The target is a bacterial 8-oxo-dGTP diphosphatase: MSPKQTTNAIEVVAALIRRGDDFLICQRPAHKARGLLWEFAGGKVEAGENPTQALIRECREELAVTLQVGEAFMETTHAYPDITVHLTLFQAVIAQGDPQQLEHADLRWVRAEELPNYAFCPADAAIIRAIVARFSQS

The starting nanobody, numbered sequentially along its chain: QVQLVESGGGLVQAGGSLRLSCAASGFTSSIFAMAWFRRAPGKEREFVAAIQLSNGRTFYTDSVKGRFTISRDHAKNTVSLQMNSLRPEDTAVYYCATLVSDYGERYWGQGTRVTVSA

The predicted pose of the binder on its target:
């Protein structure tokens, strides 16, 4: 039996950028798919890149920062009507620079317990719950 | 059951003004944002303006900044797009869209035609 035809799926990496007890969240540009929903900074892995290289490139392009990328925090798969997304979220800190709003509609530093107050992309739902569970000690 | 109804399109001379309106109904979840997109002949649909309903924050594509204003109307889930200093390149079908965060997808109206003559 031949393998099934590939689905329309992409590999996406994103950074859980931490500064103290705060995490950086980014609002998608209004014109893009899922515009104005919130997400973690990142993007598609391009040919010839590994996940860390892609994440460093994306954050330089979108935020003008250089990341130090740590361990993967969580992976998830979400099927949208237009595309299936395989998302890997890496823990990260900023090695150099301060985030600039180069492409996003907004940037916010938020505590983990504040995350449920933001309208995130559906692909991030399980990730938000995991972050809140792990980091919202009170 | 979900419905978006646009109104206010028409023919106008360059330099003139039009006001578009969109009312959303039939949603069970809160609408997070409403937007206007447009599609000119032979082109893909493009973003024009958006507003977050809870806080009134607005967003515009560069080509319409200073000329178009999106605003919330007093009527629930209703927005307007005031279009001033219209140019022939603003000619398009204008679509209202909503964003309901629980689904991640936009819901679309049928569109209203705006024609700007030289």
């Amino acid at each position: 039996m031949s393998p099934k035809q590939t689905t329309n799926a992409i590999e996406v990496v994103a950074a859980l950028i931490r500064r103290g007890d705060d995490f950086l969240i980014c609002q998608r540009p209004a014109h893009k798919a899922r515009g104005l929903l919130w997400e973690f900074a990142g993007g598609k892995v391009e040919a010839g890149e590994n996940p860390t290289q892609a994440l460093i490139r994306e954050c330089r392009e979108e935020l003008a920062v250089t990341l130090q990328v740590g361990e993967a925090f969580m992976e998830t798969t979400h099927a949208y009507p237009d595309i299936t997304v395989h998302l890997t979220l890496f823990q990260a800190v900023i090695a150099q620079g301060d985030p600039q709003q180069l492409e996003h509609a907004d940037l916010r530093w938020v505590r983990a317990e504040e995350l449920p107050n933001y309208a995130f992309c559906p692909a991030d739902a399980a990730i938000i719950r995991a972050i809140v569970a792990r980091f919202s000690q009170s | 059951q979900v419905q978006l109804v646009e109104s206010g399109g028409g023919l106008v001379q360059a330099g003139g003004s039009l006001r578009l309106s969109c009312a959303a109904s039939g949603f069970t979840s809160s609408i997070f944002a409403m937007a206007w997109f447009r599609r000119a002949p032979g082109k893909e649909r493009e973003f024009v303006a958006a507003i977050q309903l809870s806080n009134g924050r607005t967003f515009y594509t560069d080509s319409v900044k200073g000329r178009f204003t999106i605003s919330r109307d007093h009527a629930k889930n209703t927005v307007s797009l005031q279009m001033n200093s219209l140019r022939p390149e603003d000619t398009a079908v204008y679509y209202c869209a909503t964003l309901v965060s629980d689904y991640g997808e936009r819901y679309w109206g049928q569109g209203t035609r705006v024609t700007v003559s030289a």

Every structure and binding outcome here is a computational prediction, not a measurement.

## Positions 102 and 104

In the binder's CDR3, Asp102 grazes target Pro122, while Gly104 grazes target Arg34, Leu37 and Pro122. What happens if we swap aspartate 102 to serine and glycine 104 to tyrosine?

The mutant ties with the start in silico, so neither swap is kept. Tyr104 rests against target Pro81 and Ser102 has no steady partner, for no net gain.

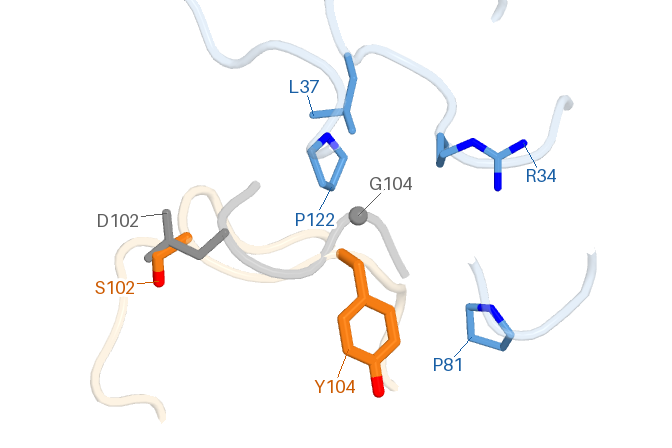
Glycine 104 to tyrosine and aspartate 102 to serine, with old side chains gray, new ones orange, and target Arg34, Leu37, Pro81 and Pro122 blue. These views use one predicted model apiece and draw its polar contacts as dashes; the text goes by what most predictions agree on, which may be fewer bonds.

## Position 101

Ser101 in CDR3 brushes target Leu37, Ala119, Phe120 and Pro122. How much can serine 101 to alanine matter?

This mutant far outperforms the start in silico and becomes the best design so far. Alanine lacks the hydroxyl and still only brushes target Leu37, Ala119 and Pro122, so the contacts do not explain the gain.

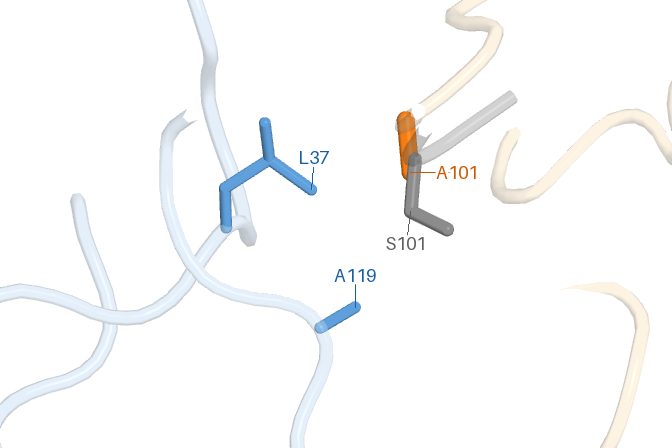
Serine 101 to alanine, beside target Leu37 and Ala119.

## Positions 57 and 104

Arg57 in CDR2 hydrogen-bonds to the target's Gln27 and Ala105 backbone, and forms a salt bridge with its Asp106, close to its like-charged Arg108. What if we swap arginine 57 to phenylalanine, and the lightly touching glycine 104 to serine?

The mutant greatly underperforms the best design so far in silico, with no reliable binding pose. Losing arginine's polar bonds is a plausible cause, though neither swap is isolated.

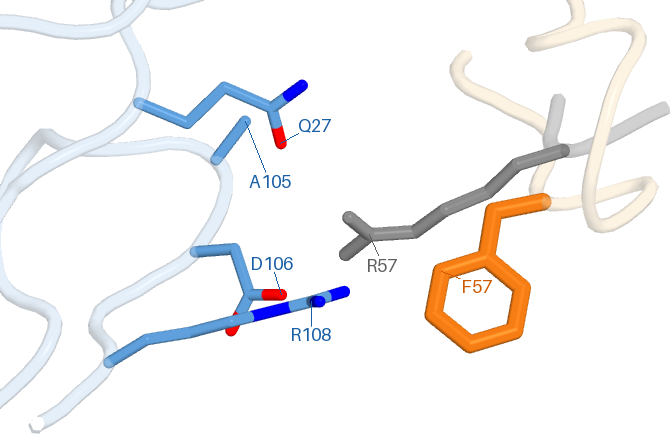
Arginine 57 to phenylalanine, with target Gln27, Ala105, Asp106 and Arg108.

## Positions 57 and 59

Near Arg57 in CDR2, Phe59 lies against target Ala30, Leu36 and Ala105. What about arginine 57 to lysine with phenylalanine 59 to valine?

In silico, the pair underperforms by a wide margin, and its placement is uncertain. Lysine keeps the charge but offers fewer hydrogen bonds, while valine covers less surface. Either could be responsible.

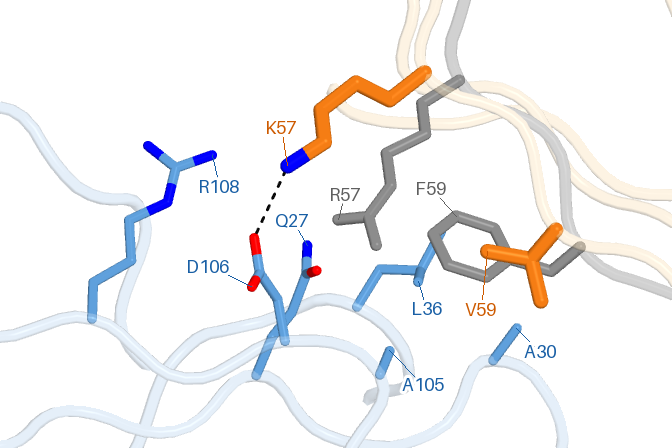
Arginine 57 to lysine and phenylalanine 59 to valine, with target Gln27, Leu36 and Asp106.

## Position 32

Phe32 in CDR1 sits against target Leu36, Leu37 and Ala119. What does phenylalanine 32 to tyrosine do?

It outperforms the best design so far in silico and is carried forward. Tyr32 keeps that packing and adds a hydrogen bond to the backbone of target Leu36, the likely source of the gain.

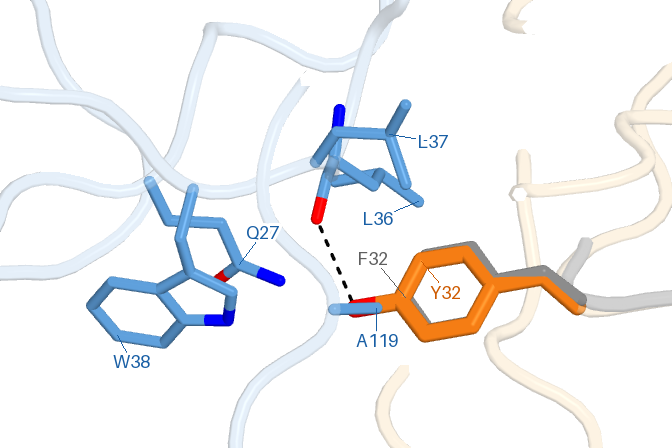
Phenylalanine 32 to tyrosine, with target Leu36, Leu37 and Ala119.

## Position 106

Arg106 in CDR3 hydrogen-bonds to the target backbone at Ala30 and Lys32. How does arginine 106 to lysine fare?

The mutant underperforms severely in silico. Lys106 only skims target Ala30, Lys32 and Gly35. Positive charge alone seems insufficient, probably because arginine's broad guanidinium group bridges backbone carbonyls more readily than a single amine does.

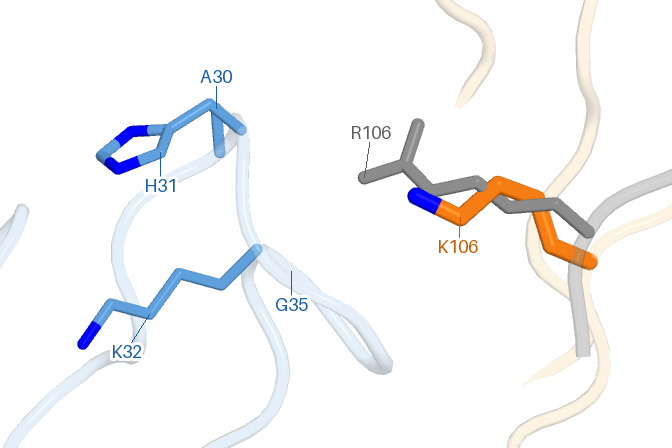
Arginine 106 to lysine, with target Ala30, His31, Lys32 and Gly35.

## Position 102

The binder's Asp102 just reaches target Pro122. What follows from swapping aspartate 102 to alanine?

The result is a draw in silico, and aspartate stays. Ala102 makes the same faint contact, suggesting that the charge matters little. Binder Arg57 also loses its bond to the target's Ala105 backbone, without evident cost.

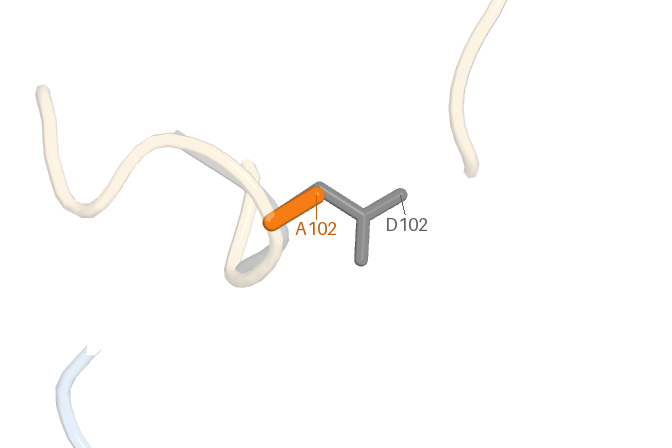
Aspartate 102 to alanine, with no target residue close enough to draw.

## Positions 57 and 59 revisited

Recall that binder Arg57 pairs with target Asp106, while binder Phe59 covers a nonpolar patch. What comes of arginine 57 to tryptophan with phenylalanine 59 to leucine?

This combination underperforms heavily in silico and yields no trustworthy pose. Tryptophan cannot form the salt bridge and leucine has no ring, but we cannot apportion the loss between them.

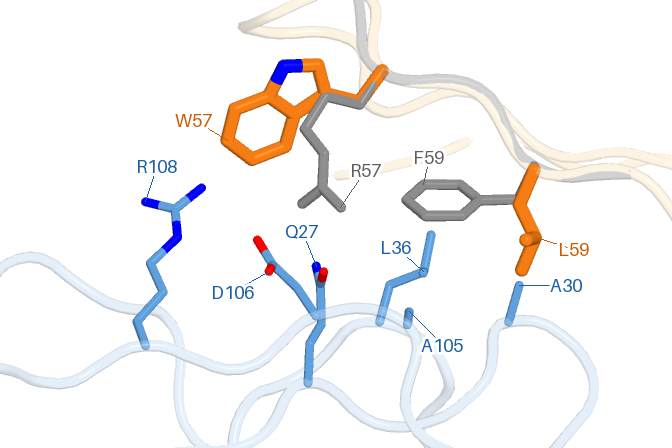
Arginine 57 to tryptophan and phenylalanine 59 to leucine, laid onto the earlier pose near target Gln27, Leu36 and Asp106.

## Positions 102 and 103

In CDR3, Asp102 and Tyr103 both graze target Pro122, and the tyrosine also grazes target Tyr80. Do aspartate 102 to serine and tyrosine 103 to threonine change anything?

Together they outperform the best design so far in silico, and both are kept. The same light contacts persist, leaving the gain unexplained, and neither swap can take the credit alone.

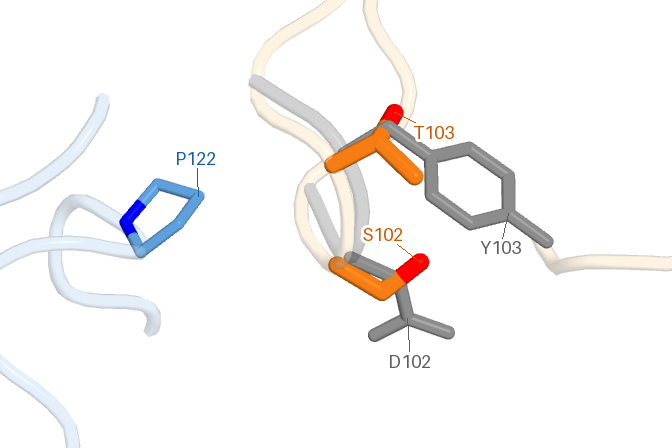
Tyrosine 103 to threonine and aspartate 102 to serine, near target Pro122.

## Position 101 revisited

Binder Ala101 lightly touches target Leu37, Ala119, Phe120 and Pro122. What would you expect from alanine 101 to phenylalanine?

The mutant underperforms in silico. Phe101 does settle against target Ala119, but the other light contacts vanish, suggesting that a large ring fits poorly here.

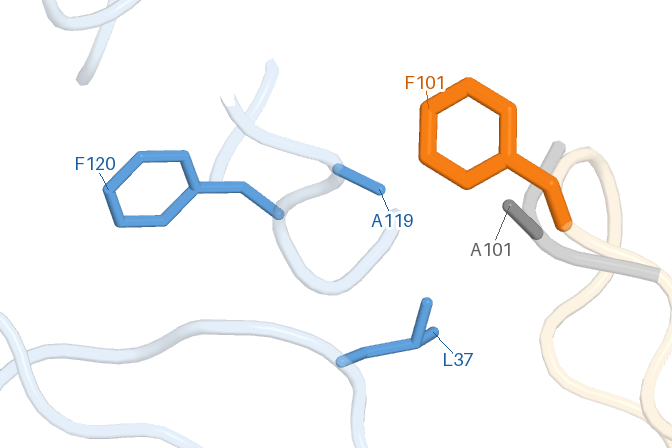
Alanine 101 to phenylalanine, with target Leu37, Ala119 and Phe120.

## Position 105

Glu105 in CDR3 makes only glancing contact with target Pro81. Where does glutamate 105 to tryptophan take us?

In silico, it underperforms sharply. Trp105 bonds to the target's Ala30 backbone and leans on its Leu36. Meanwhile, binder Tyr32 trades its bond to target Leu36 for one to Trp38 and leaves Leu37, and binder Leu99 shifts from target Arg34 to Leu36. The new contacts probably disrupt a better arrangement.

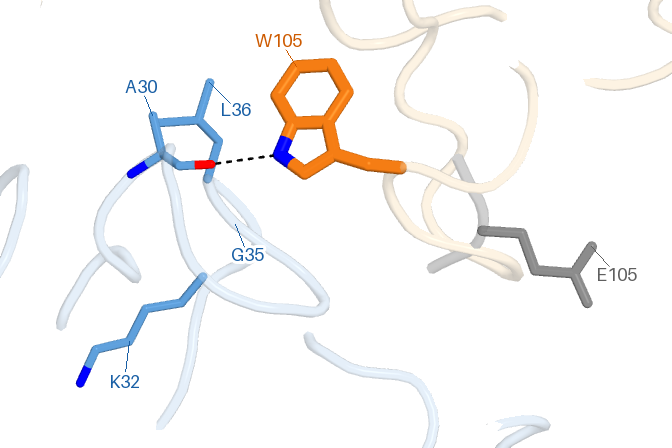
Glutamate 105 to tryptophan, with the old binder laid onto the new pose near target Ala30 and Leu36.

## Positions 101 and 102

Binder Ala101 brushes the patch around target Ala119, and binder Ser102 brushes target Pro122. How about alanine 101 to tyrosine with serine 102 to histidine?

The mutant greatly underperforms in silico. Tyr101 presses against target Ala119, while His102 keeps serine's faint contact. Bulk at 101 is again suspect, although histidine may contribute.

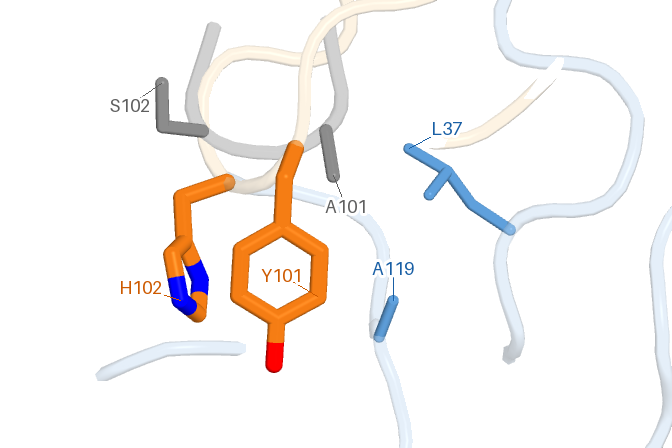
Alanine 101 to tyrosine and serine 102 to histidine, with target Leu37 and Ala119.

## Position 106 revisited

With binder Arg106 bonded to the target backbone at Ala30 and Lys32, what does arginine 106 to valine bring?

It underperforms the best design so far in silico. Val106 has no lasting target contact, as we might expect of a short side chain without hydrogen-bond donors.

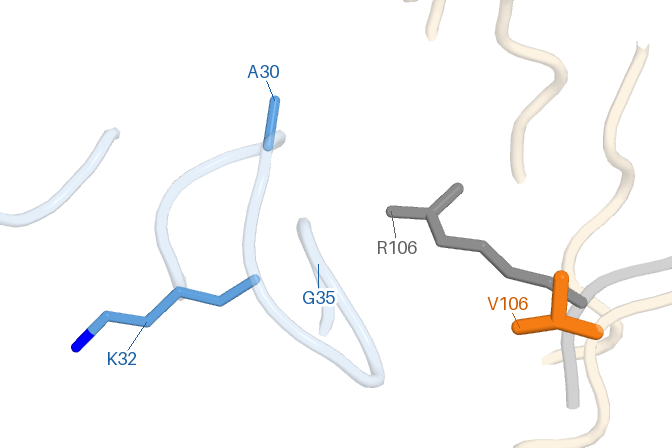
Arginine 106 to valine, with target Ala30, Lys32 and Gly35.

## Position 32 revisited

Binder Tyr32 lies on target Leu36, Leu37 and Ala119 and bonds to the Leu36 backbone. What is the effect of tyrosine 32 to tryptophan?

The two come out about level in silico, so tyrosine stays. Trp32 preserves both packing and bond, suggesting that either donor-bearing ring serves. Elsewhere, binder Arg57 stops packing against target Asp106 and moves away from target Arg108.

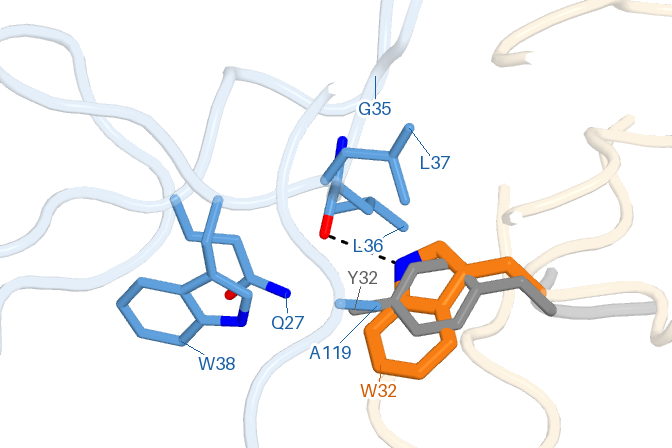
Tyrosine 32 to tryptophan, with target Leu36, Leu37 and Ala119.

## Position 59

Binder Phe59 covers target Ala30, Leu36 and Ala105. What does phenylalanine 59 to leucine do by itself?

This mutant underperforms by a large margin in silico. Leu59 merely grazes target Leu36 and Ala105. Binder Leu99 also loses its packing against target Arg34, and binder Arg106 its bond to target Lys32, so the ring probably helps seat the wider interface.

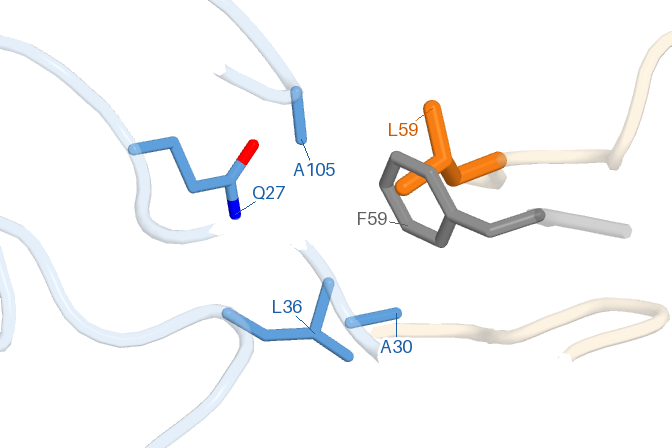
Phenylalanine 59 to leucine, with target Ala30, Leu36 and Ala105.

## Positions 32 and 106

Binder Tyr32 and Arg106 both hydrogen-bond to the target backbone. What if we swap tyrosine 32 to methionine and arginine 106 to leucine?

The pair underperforms badly in silico. Met32 retains only packing against target Leu36 and Leu37, while binder Leu106 finds no steady partner. Binder Arg57 and Leu99 lose some packing too. The missing backbone bonds likely matter, though the swaps are not separated.

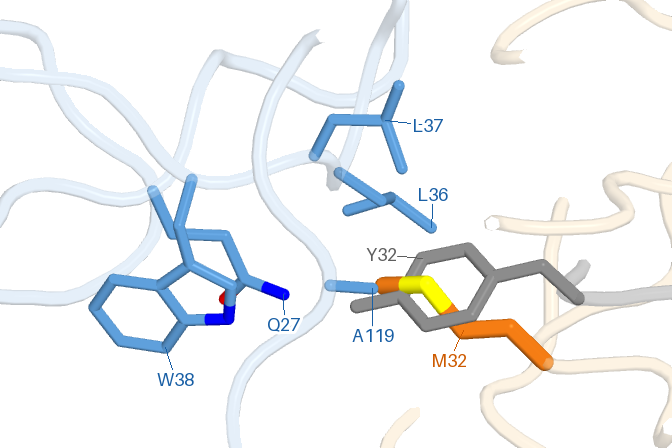
Tyrosine 32 to methionine, with target Leu36, Leu37 and Ala119.

## Serine at position 101

Binder Ala101 still skims target Leu37, Ala119, Phe120 and Pro122. What happens if we swap alanine 101 to serine, restoring the starting residue?

The mutant roughly matches the best design so far in silico, and alanine stays. The contacts are unchanged. Alanine's earlier advantage apparently depends on context, since positions 32, 102 and 103 now differ.

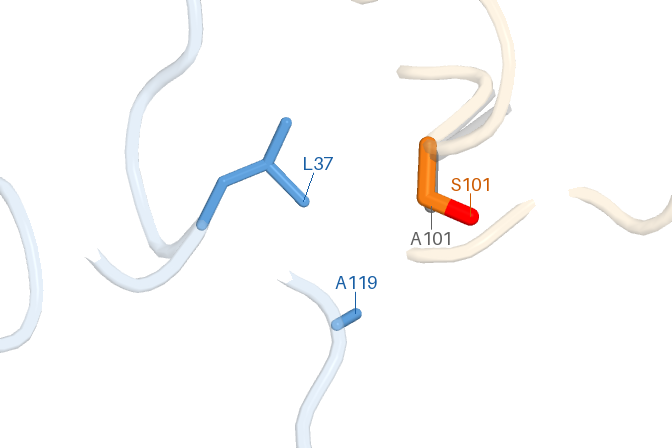
Alanine 101 to serine, beside target Leu37 and Ala119.

## What the target wants

The best design overall carries phenylalanine 32 to tyrosine, serine 101 to alanine, aspartate 102 to serine and tyrosine 103 to threonine. It far outperforms the start in silico, with a confidently predicted interface.

Its sequence: QVQLVESGGGLVQAGGSLRLSCAASGFTSSIYAMAWFRRAPGKEREFVAAIQLSNGRTFYTDSVKGRFTISRDHAKNTVSLQMNSLRPEDTAVYYCATLVASTGERYWGQGTRVTVSA

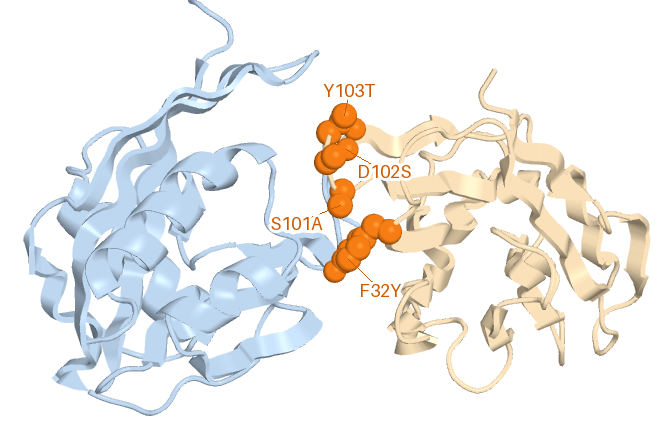
The final complex, with the target pale blue, the binder pale orange and side chains that differ from the start as orange spheres.

The predictions favor aromatic binder residues around target Leu36: phenylalanine at 59, and a hydrogen-bonding ring, tyrosine or tryptophan, at 32. They favor arginine at 106 for the target backbone, and probably at 57 for target Gln27 and Asp106, though that position is never changed alone. Binder Phe47 and Leu99 add packing and Gln52 a hydrogen bond, all untested by swaps.

Small residues are preferred at binder position 101, with serine and threonine together at 102 and 103. The predictions discourage large rings at 101, tryptophan at 105, and even the seemingly conservative choices of leucine at 59 and lysine at 106.